# Reshaping a nanobody against a helix-turn-helix domain-containing protein

The target is a helix-turn-helix domain-containing protein: MSKEGAAGVSKTRTSFYRRLYLAHLIATGTDTVVAIMAATGMPRRTAQDTLSALAELDLLCEFEQTPGARHQQGHYRISDWGPINPAWVAAHIDQIRQTLGYP

The starting nanobody, numbered sequentially along its chain: EVQLQASGGGLVQAGGSLRLSCAASGRTVSDFQNAWFRQAPGKEREFVTAITRGGRFPSYTDSVKGRFTISRDNAKNTVYLEMNSLKPEDTAVYYCATKEDKLNVISRIISEYDYWGQGTQVTVSS

In silico complex, binder last:
């Protein structure tokens, strides 16, 4: 429940921004837990918790077979952005990333 | 552990409707992500639809969107597939399946589903 935020940033804002950032990463090709961990430095549990929390924003995420991969190889995809505007997220992604303290 | 019994298949004319049922025993359907897959003659089993454990977010393969609806009745421990506007290409054996739903993320991958019902045949004539 406690969240690790940058100084002066609320846990609510950090949690919301992390969900947006994760959705953006998935939509732009960083779409496995391992890839997300590598891009952000977040622990596996944080990546998985953030994935499970996308539904709270009515963001629909699905796990599907990676094209050309052998069985059980999968990746995530954002199947419906719901009320979230992905163009807005993309336009503000640097601010979101810096607020979260990710590379 | 959990046993699944699929039923409700049959022969129907194109444009018609059917409701498939997947009755569960052993554990409750609301503990799982519930899905329907289908297998047409000579083809591999493919994803049709699934619903998360919480029941809030159904997902559908593109070819059935707007025509098929997955639902769940926890009191009867049963998952349903309402199929409307049926087409000959919907002809297949339909299978229900369940998996643990740890992430609230629909999985379309067959090998992720732990428990399977026997199939029920749906045949759509033109």
């Amino acid at each position: 429940m406690s969240k690790e935020g940058a100084a002066g940033v609320s846990k609510t804002r950090t949690s919301f921004y992390r969900r947006l950032y994760l959705a953006h990463l998935i939509a732009t090709g960083t779409d496995t837990v391992v890839a997300i961990m590598a891009a952000t430095g977040m622990p596996r549990r944080t990546a998985q918790d953030t994935l499970s929390a996308l539904a709270e924003l009515d963001l629909l995420c699905e796990f599907e077979q990676t094209p050309g991969a052998r069985h059980q190889q999968g990746h995530y995809r954002i199947s419906d952005w719901g009320p979230i505007n992905p163009a807005w997220v993309a336009a503000h992604i640097d601010q979101i990333r810096q607020t979260l303290g990710y590379p | 552990e959990v046993q699944l019994q699929a039923s409700g298949g049959g022969l129907v004319q194109a444009g018609g409707s059917l409701r498939l049922s997947c009755a569960a025993s052993g554990r409750t359907v609301s503990d799982f992500q519930n899905a329907w897959f289908r297998q047409a003659p000579g083809k591999e089993r493919e994803f049709v639809t699934a619903i998360t454990r919480g029941g809030r977010f159904p997902s559908y393969t593109d070819s059935v969107k707007g025509r098929f609806t997955i639902s769940r009745d926890n009191a009867k421990n049963t998952v349903y597939l309402e199929m409307n506007s049926l087409k000959p290409e919907d002809t297949a054996v339909y299978y229900c399946a369940t998996k643990e739903d740890k992430l609230n993320v629909i999985s379309r991958i067959i090998s992720e589903y732990d428990y399977w019902g026997q199939g029920t045949q749906v045949t759509v004539s033109s």

All structures and binding effects here are computed rather than measured.

## CDR3 along the target's strand

The first variant puts histidine in place of the binder's Val105 and threonine in place of Ser107. Its predicted affinity comes out far behind the starting design, which remains the incumbent. Ser107 only grazes the target, but Val105 nestles against target Cys61, Glu62, Phe63 and Tyr76, where a larger, polar ring may fit poorly. No reliable complex emerges, so the new contacts are unknown.

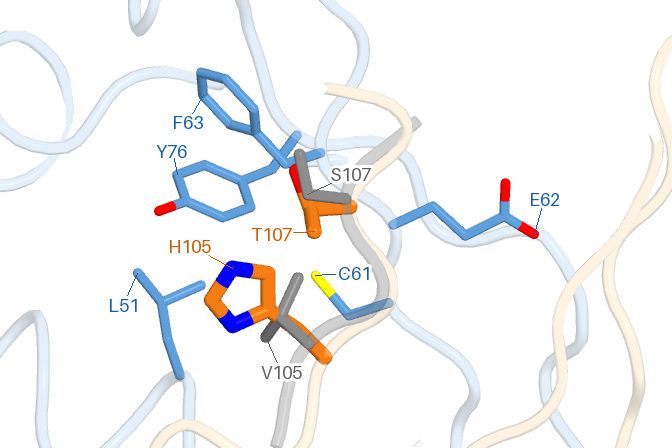
Histidine at 105 and threonine at 107 near target Cys61, Phe63 and Tyr76, with old side chains gray, new ones orange and target residues blue. These views use one predicted model apiece and draw its polar contacts as dashes; the description keeps to bonds found in a majority of the models.

Glutamate in place of Ile106, with tyrosine in place of Arg108, is a large predicted regression. Both original residues hydrogen-bond to target Phe63, backbone to backbone, and Arg108 forms a salt bridge with target Glu62. The variant cannot be placed reliably, but removing a positive charge while adding a negative one near Glu62 plausibly hurts.

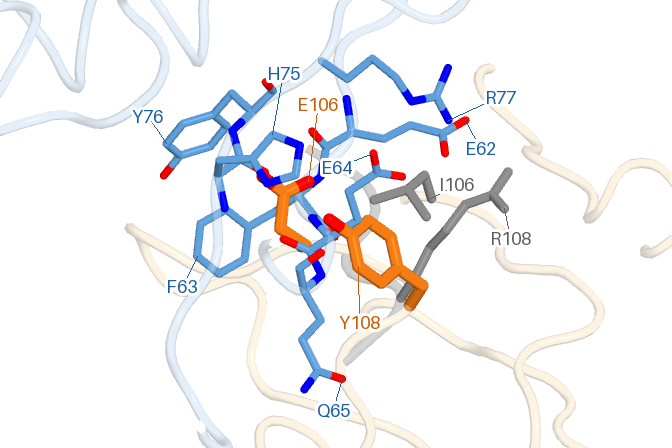
Glutamate at 106 and tyrosine at 108, overlaid on the earlier pose near target Glu62, Phe63 and Arg77.

With tryptophan in place of Leu103 and arginine in place of Ser111, the modelled interaction is greatly weakened, and its geometry uncertain. Leu103 rests against target Gln48 and Tyr76, and Ser111 against target Gln72. Either replacement may be too bulky.

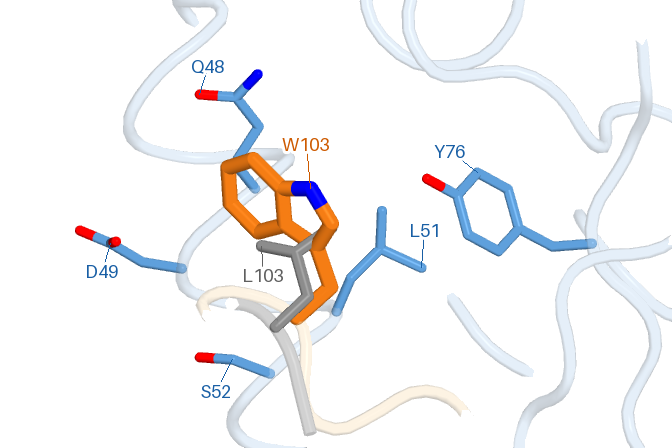
Tryptophan at 103 beside target Gln48, Ser52 and Tyr76.

## CDR2 beside the target's Asp58

Histidine in place of Phe57 likely means better binding, and this variant becomes the incumbent. Histidine keeps phenylalanine's contacts with target Ala55, Asp58 and Leu60 and adds a hydrogen bond to Asp58. A ring with polar nitrogens seems to suit this partly acidic surface, even though binder Val105 loses touch with target Cys61.

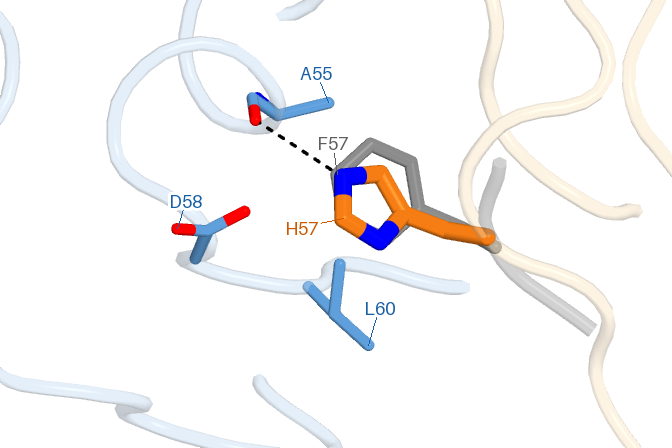
Histidine at 57 with target Ala55, Asp58 and Leu60.

## Around the target's Glu62, Phe63 and nearby helix

With threonine in place of Ile106 and aspartate in place of Ser107, the interface is expected to become much weaker. Both original residues contact target Phe63, through backbone bonding and packing respectively. No dependable structure results, though aspartate's charge may be unwelcome beside that aromatic ring.

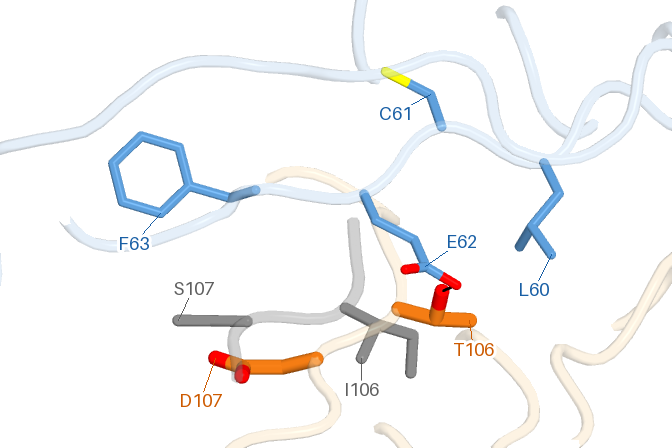
Threonine at 106 and aspartate at 107 along target Leu60 to Phe63.

Glycine in place of Ser59, with methionine in place of Arg108, is computed to be strongly affinity-reducing. The binding mode is unresolved, but both original side chains hold target Glu62: glycine cannot supply serine's hydrogen bond, nor methionine arginine's salt bridge.

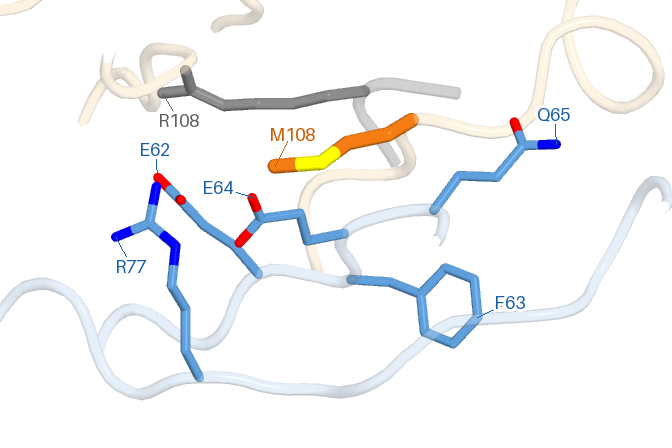
Methionine at 108 near target Glu62, Phe63 and Arg77.

With leucine in place of Asn104 and asparagine in place of Ser107, predicted affinity comes out ahead, and both carry forward. Position 104 still brushes target Ser52 and Ala55, and 107 still leans on target Phe63. Nearby, binder Ile106 gains a backbone hydrogen bond to target Cys61 and binder Val105 regains contact with it, while binder Glu112 leaves Phe63. The pair may seat CDR3 better along the strand.

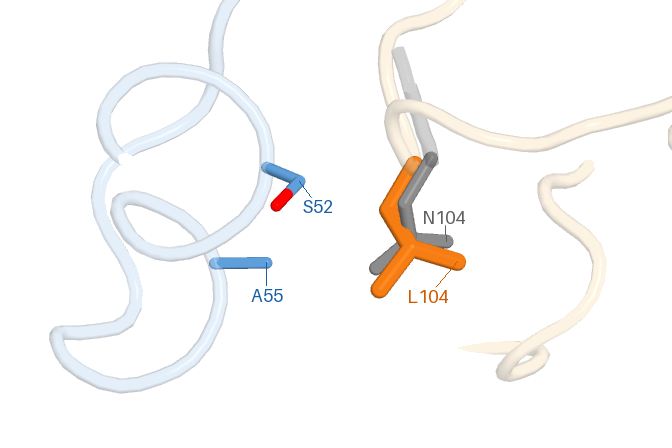
Leucine at 104 beside target Ser52 and Ala55.

Isoleucine in place of Leu103, arginine in place of Ile106 and threonine in place of Ile109 mark a steep computed step back, with no trustworthy structure. Leu103 meets target Gln48 and Tyr76, Ile106 lies along the strand, and Ile109 covers target Phe63 to Gln65. Reshaping one hydrophobic side chain and making the others polar probably disrupts this packing.

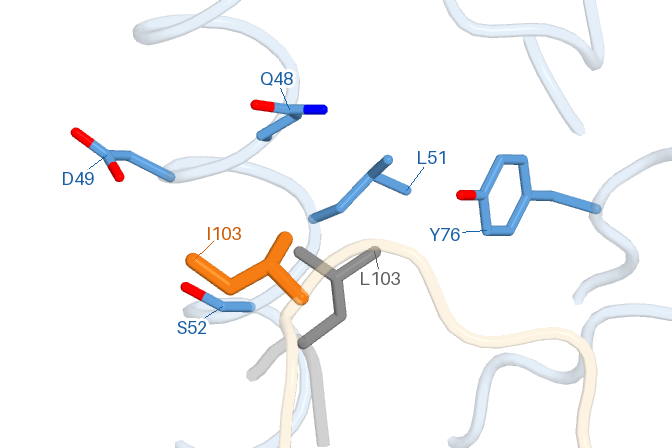
Isoleucine at 103, overlaid on the earlier pose near target Gln48 and Tyr76.

Given glutamate in place of Ser59 and lysine in place of Asn107, the predicted interaction is sharply weakened. Ser59 hydrogen-bonds to target Glu62, and Asn107 sits against target Phe63. The new arrangement is uncertain, but repulsion between the glutamates is a reasonable suspect.

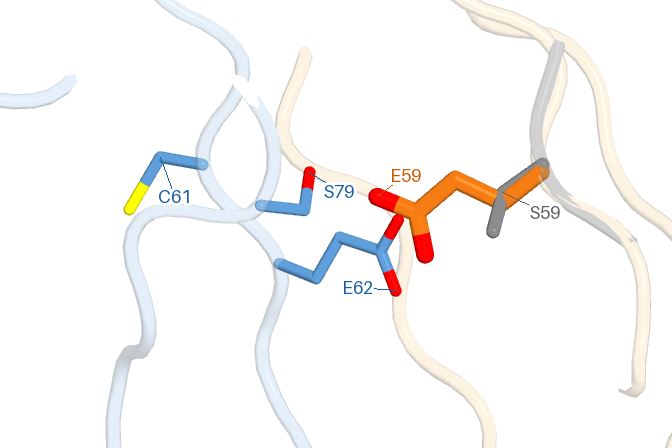
Glutamate at 59, overlaid on the earlier pose near target Glu62 and Ser79.

The short version for isoleucine in place of Leu104 and phenylalanine in place of Ile109 is likely much worse binding. Leu104 only skims the target's helix, whereas Ile109 fits against its strand. An aromatic ring may crowd that fit, or branching nearer the backbone at 104 may distort the loop; no reliable model settles it.

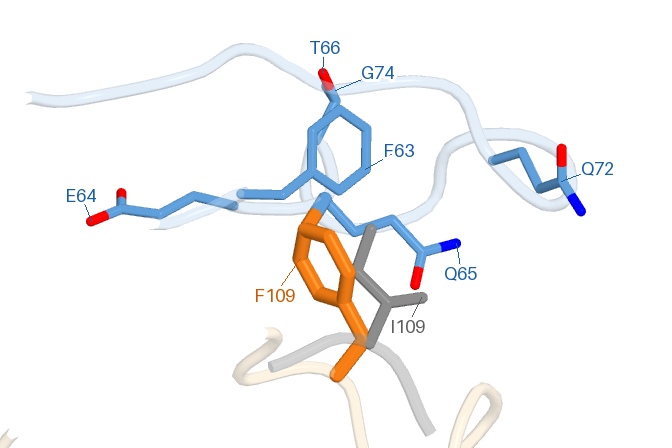
Phenylalanine at 109 near target Phe63, Glu64 and Gln65.

With aspartate in place of Arg108 and threonine in place of Ser111, the interface is predicted to become far weaker, with no clear arrangement. Threonine adds little bulk beside target Gln72, so the likelier cause is reversing the charge that pairs with target Glu62. Target Arg77, though nearby and positive, apparently offers no rescue.

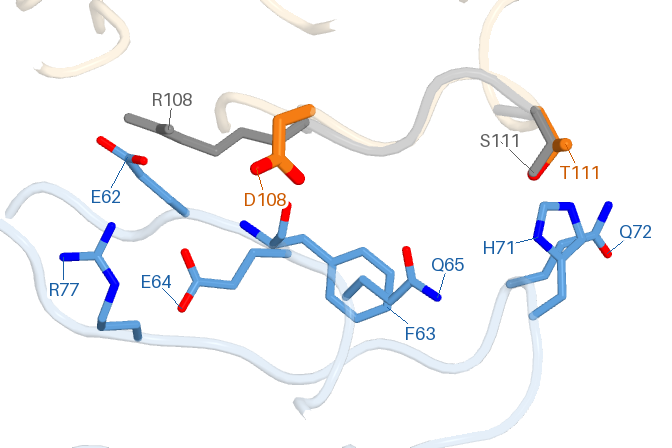
Aspartate at 108 and threonine at 111, overlaid on the earlier pose near target Glu62, Gln72 and Arg77.

Serine in place of Ile106, with proline in place of Ser111, is modelled as severely affinity-reducing. Serine could retain the backbone bonds but offers less surface to target Glu62, while proline may bend the loop near target Gln72. Without a credible complex, both remain conjectures.

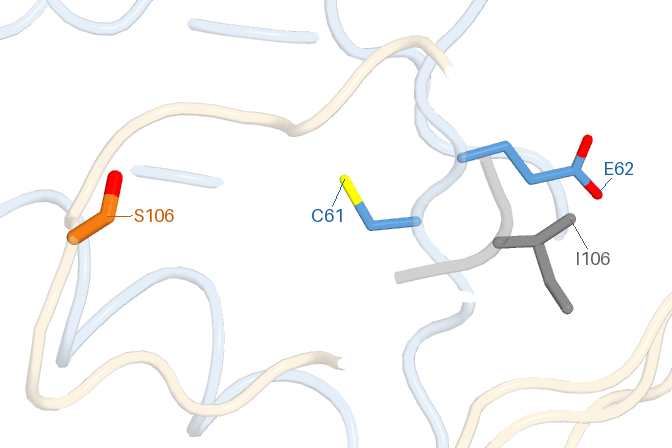
Serine at 106, overlaid on the earlier pose beside target Cys61 and Glu62.

## The rim of the interface and CDR2

The next variant has arginine in place of Gly55, arginine in place of Lys102 and alanine in place of Ile110. Its computed affinity comes out ahead, making it the incumbent. Positions 55 and 110 make no lasting contact before or after. Lys102 only grazes target Ser52, whereas Arg102 also brushes target Arg45, Gln48 and Asp49. Such faint contacts do not clearly explain the gain.

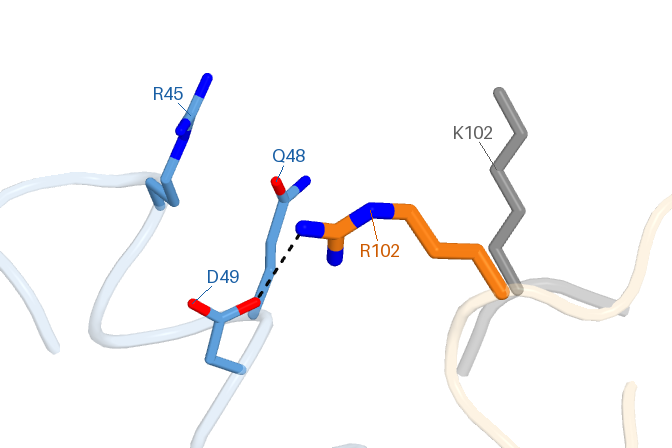
Arginine at 102 near target Arg45, Gln48 and Asp49.

Leucine in place of Thr52, with valine in place of Ile109, registers essentially no predicted change, so the incumbent stays. Neither residue at 52 holds the target, and binder Arg102 gains a backbone hydrogen bond to target Ser52. Valine keeps isoleucine's contacts with target Phe63 to Gln65, suggesting that a smaller branched hydrophobe suffices.

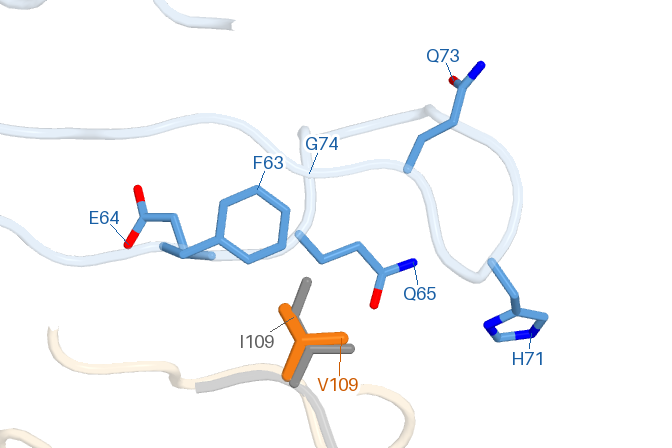
Valine at 109 beside target Phe63, Glu64 and Gln65.

With glutamate in place of Ser59 and tyrosine in place of Arg102, the computed interaction is greatly weakened and has no settled geometry. Arg102 has only light helix contacts to lose, so suspicion again falls on replacing serine's hydrogen bond to target Glu62 with a like charge.

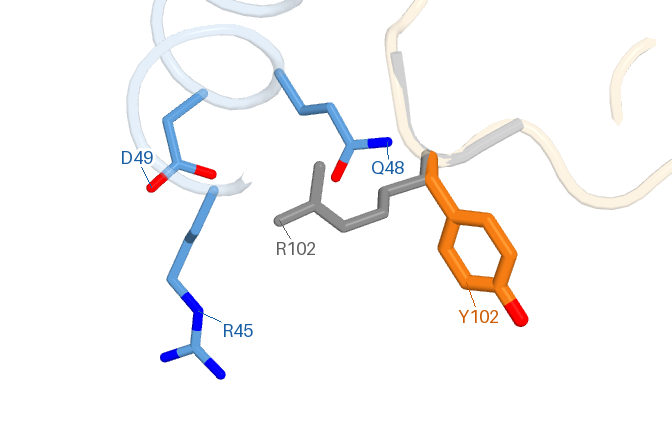
Tyrosine at 102, overlaid on the earlier pose near target Arg45, Gln48 and Asp49.

Tyrosine in place of Ser59, with leucine in place of Arg102, likely means far worse binding. No convincing complex emerges. Tyrosine has a hydroxyl but may be too long to offer it to target Glu62 as serine does. Losing arginine's charge near target Asp49 could also matter.

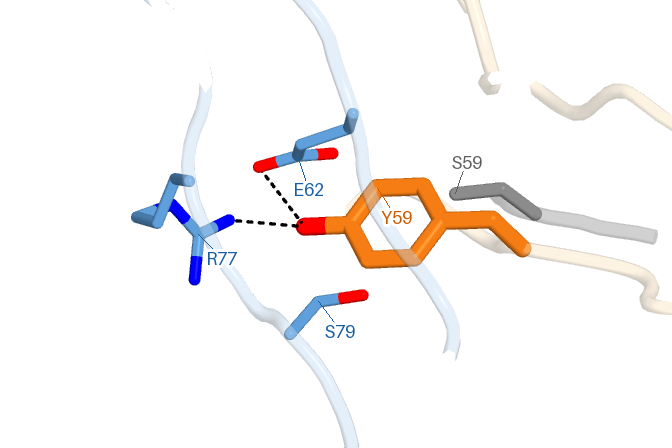
Tyrosine at 59 near target Glu62, Arg77 and Ser79.

With leucine in place of Thr52 and aspartate in place of Glu100, the interface is expected to become stronger, and both are kept. Leu52 now grazes target Leu60, while position 100 still has no stable contact. Binder Arg55 gains a hydrogen bond to the backbone of target Ala55, and binder Leu104 settles against target Ser52 with a backbone hydrogen bond. The benefit therefore looks indirect, and neither substitution is tested alone.

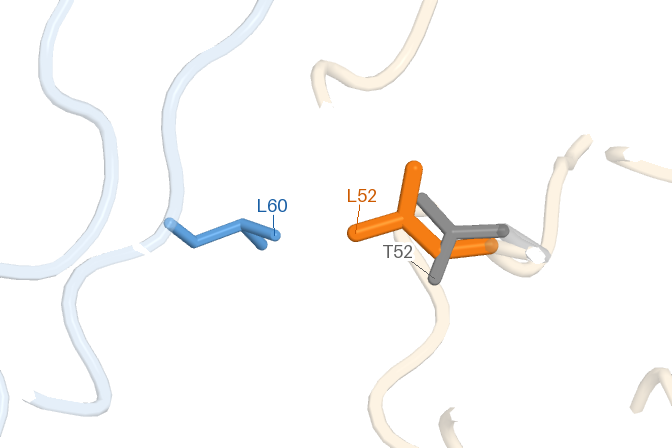
Leucine at 52 beside target Leu60.

Leucine in place of Phe32, in CDR1, with serine in place of Arg56, is predicted to be affinity-enhancing, giving a new incumbent. Neither position steadily engages the target before or after, Arg56 having already lost its starting bonds to target Ala55 and Asp58. Binder His57, however, now touches and hydrogen-bonds to target Asp80, perhaps because CDR2 shifts.

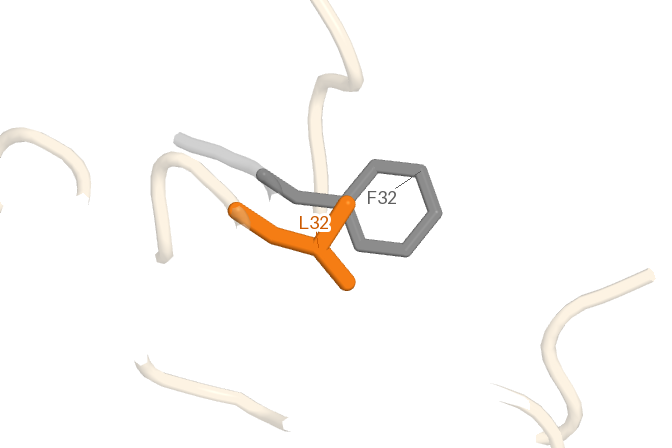
Leucine at 32, with no target residue close enough to draw.

## What the target wants from a binder

This incumbent is the best design overall, predicted to bind far better than the start: EVQLQASGGGLVQAGGSLRLSCAASGRTVSDLQNAWFRQAPGKEREFVTAILRGRSHPSYTDSVKGRFTISRDNAKNTVYLEMNSLKPEDTAVYYCATKDDRLLVINRIASEYDYWGQGTQVTVSS

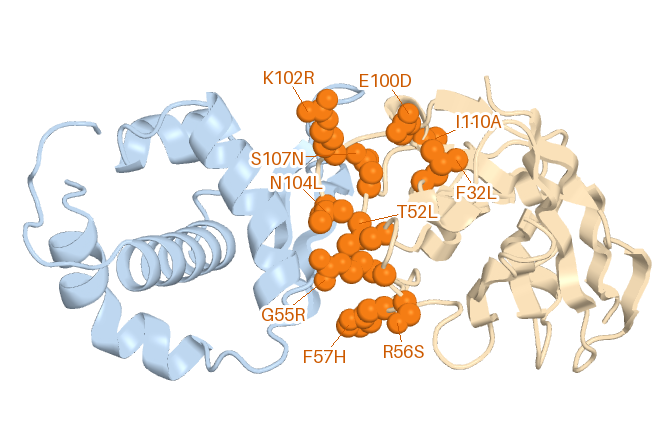
The final complex, target pale blue and binder pale orange, with side chains that differ from the start as orange spheres.

The predictions favor a CDR3 lying along the target's strand, with the backbones of binder residues 106 and 108 bonded to target Phe63, and 106 also to Cys61. Around those bonds they favor aliphatic side chains at binder positions 103 to 106, asparagine at 107, and isoleucine or valine at 109. Target Glu62 appears best served by the binder's small, hydroxyl-bearing Ser59 and positive Arg108. Binder His57 supplies a polar ring for a neighbouring target aspartate, while binder Arg55 and Leu104 hold the helix.

The predictions disfavor removing Glu62's partners, putting acids beside it, or introducing bulky or polar residues at binder positions 103, 105, 106 and 109, although these warnings all come from combined substitutions. Gains come mostly from changes around the rim that leave this core intact.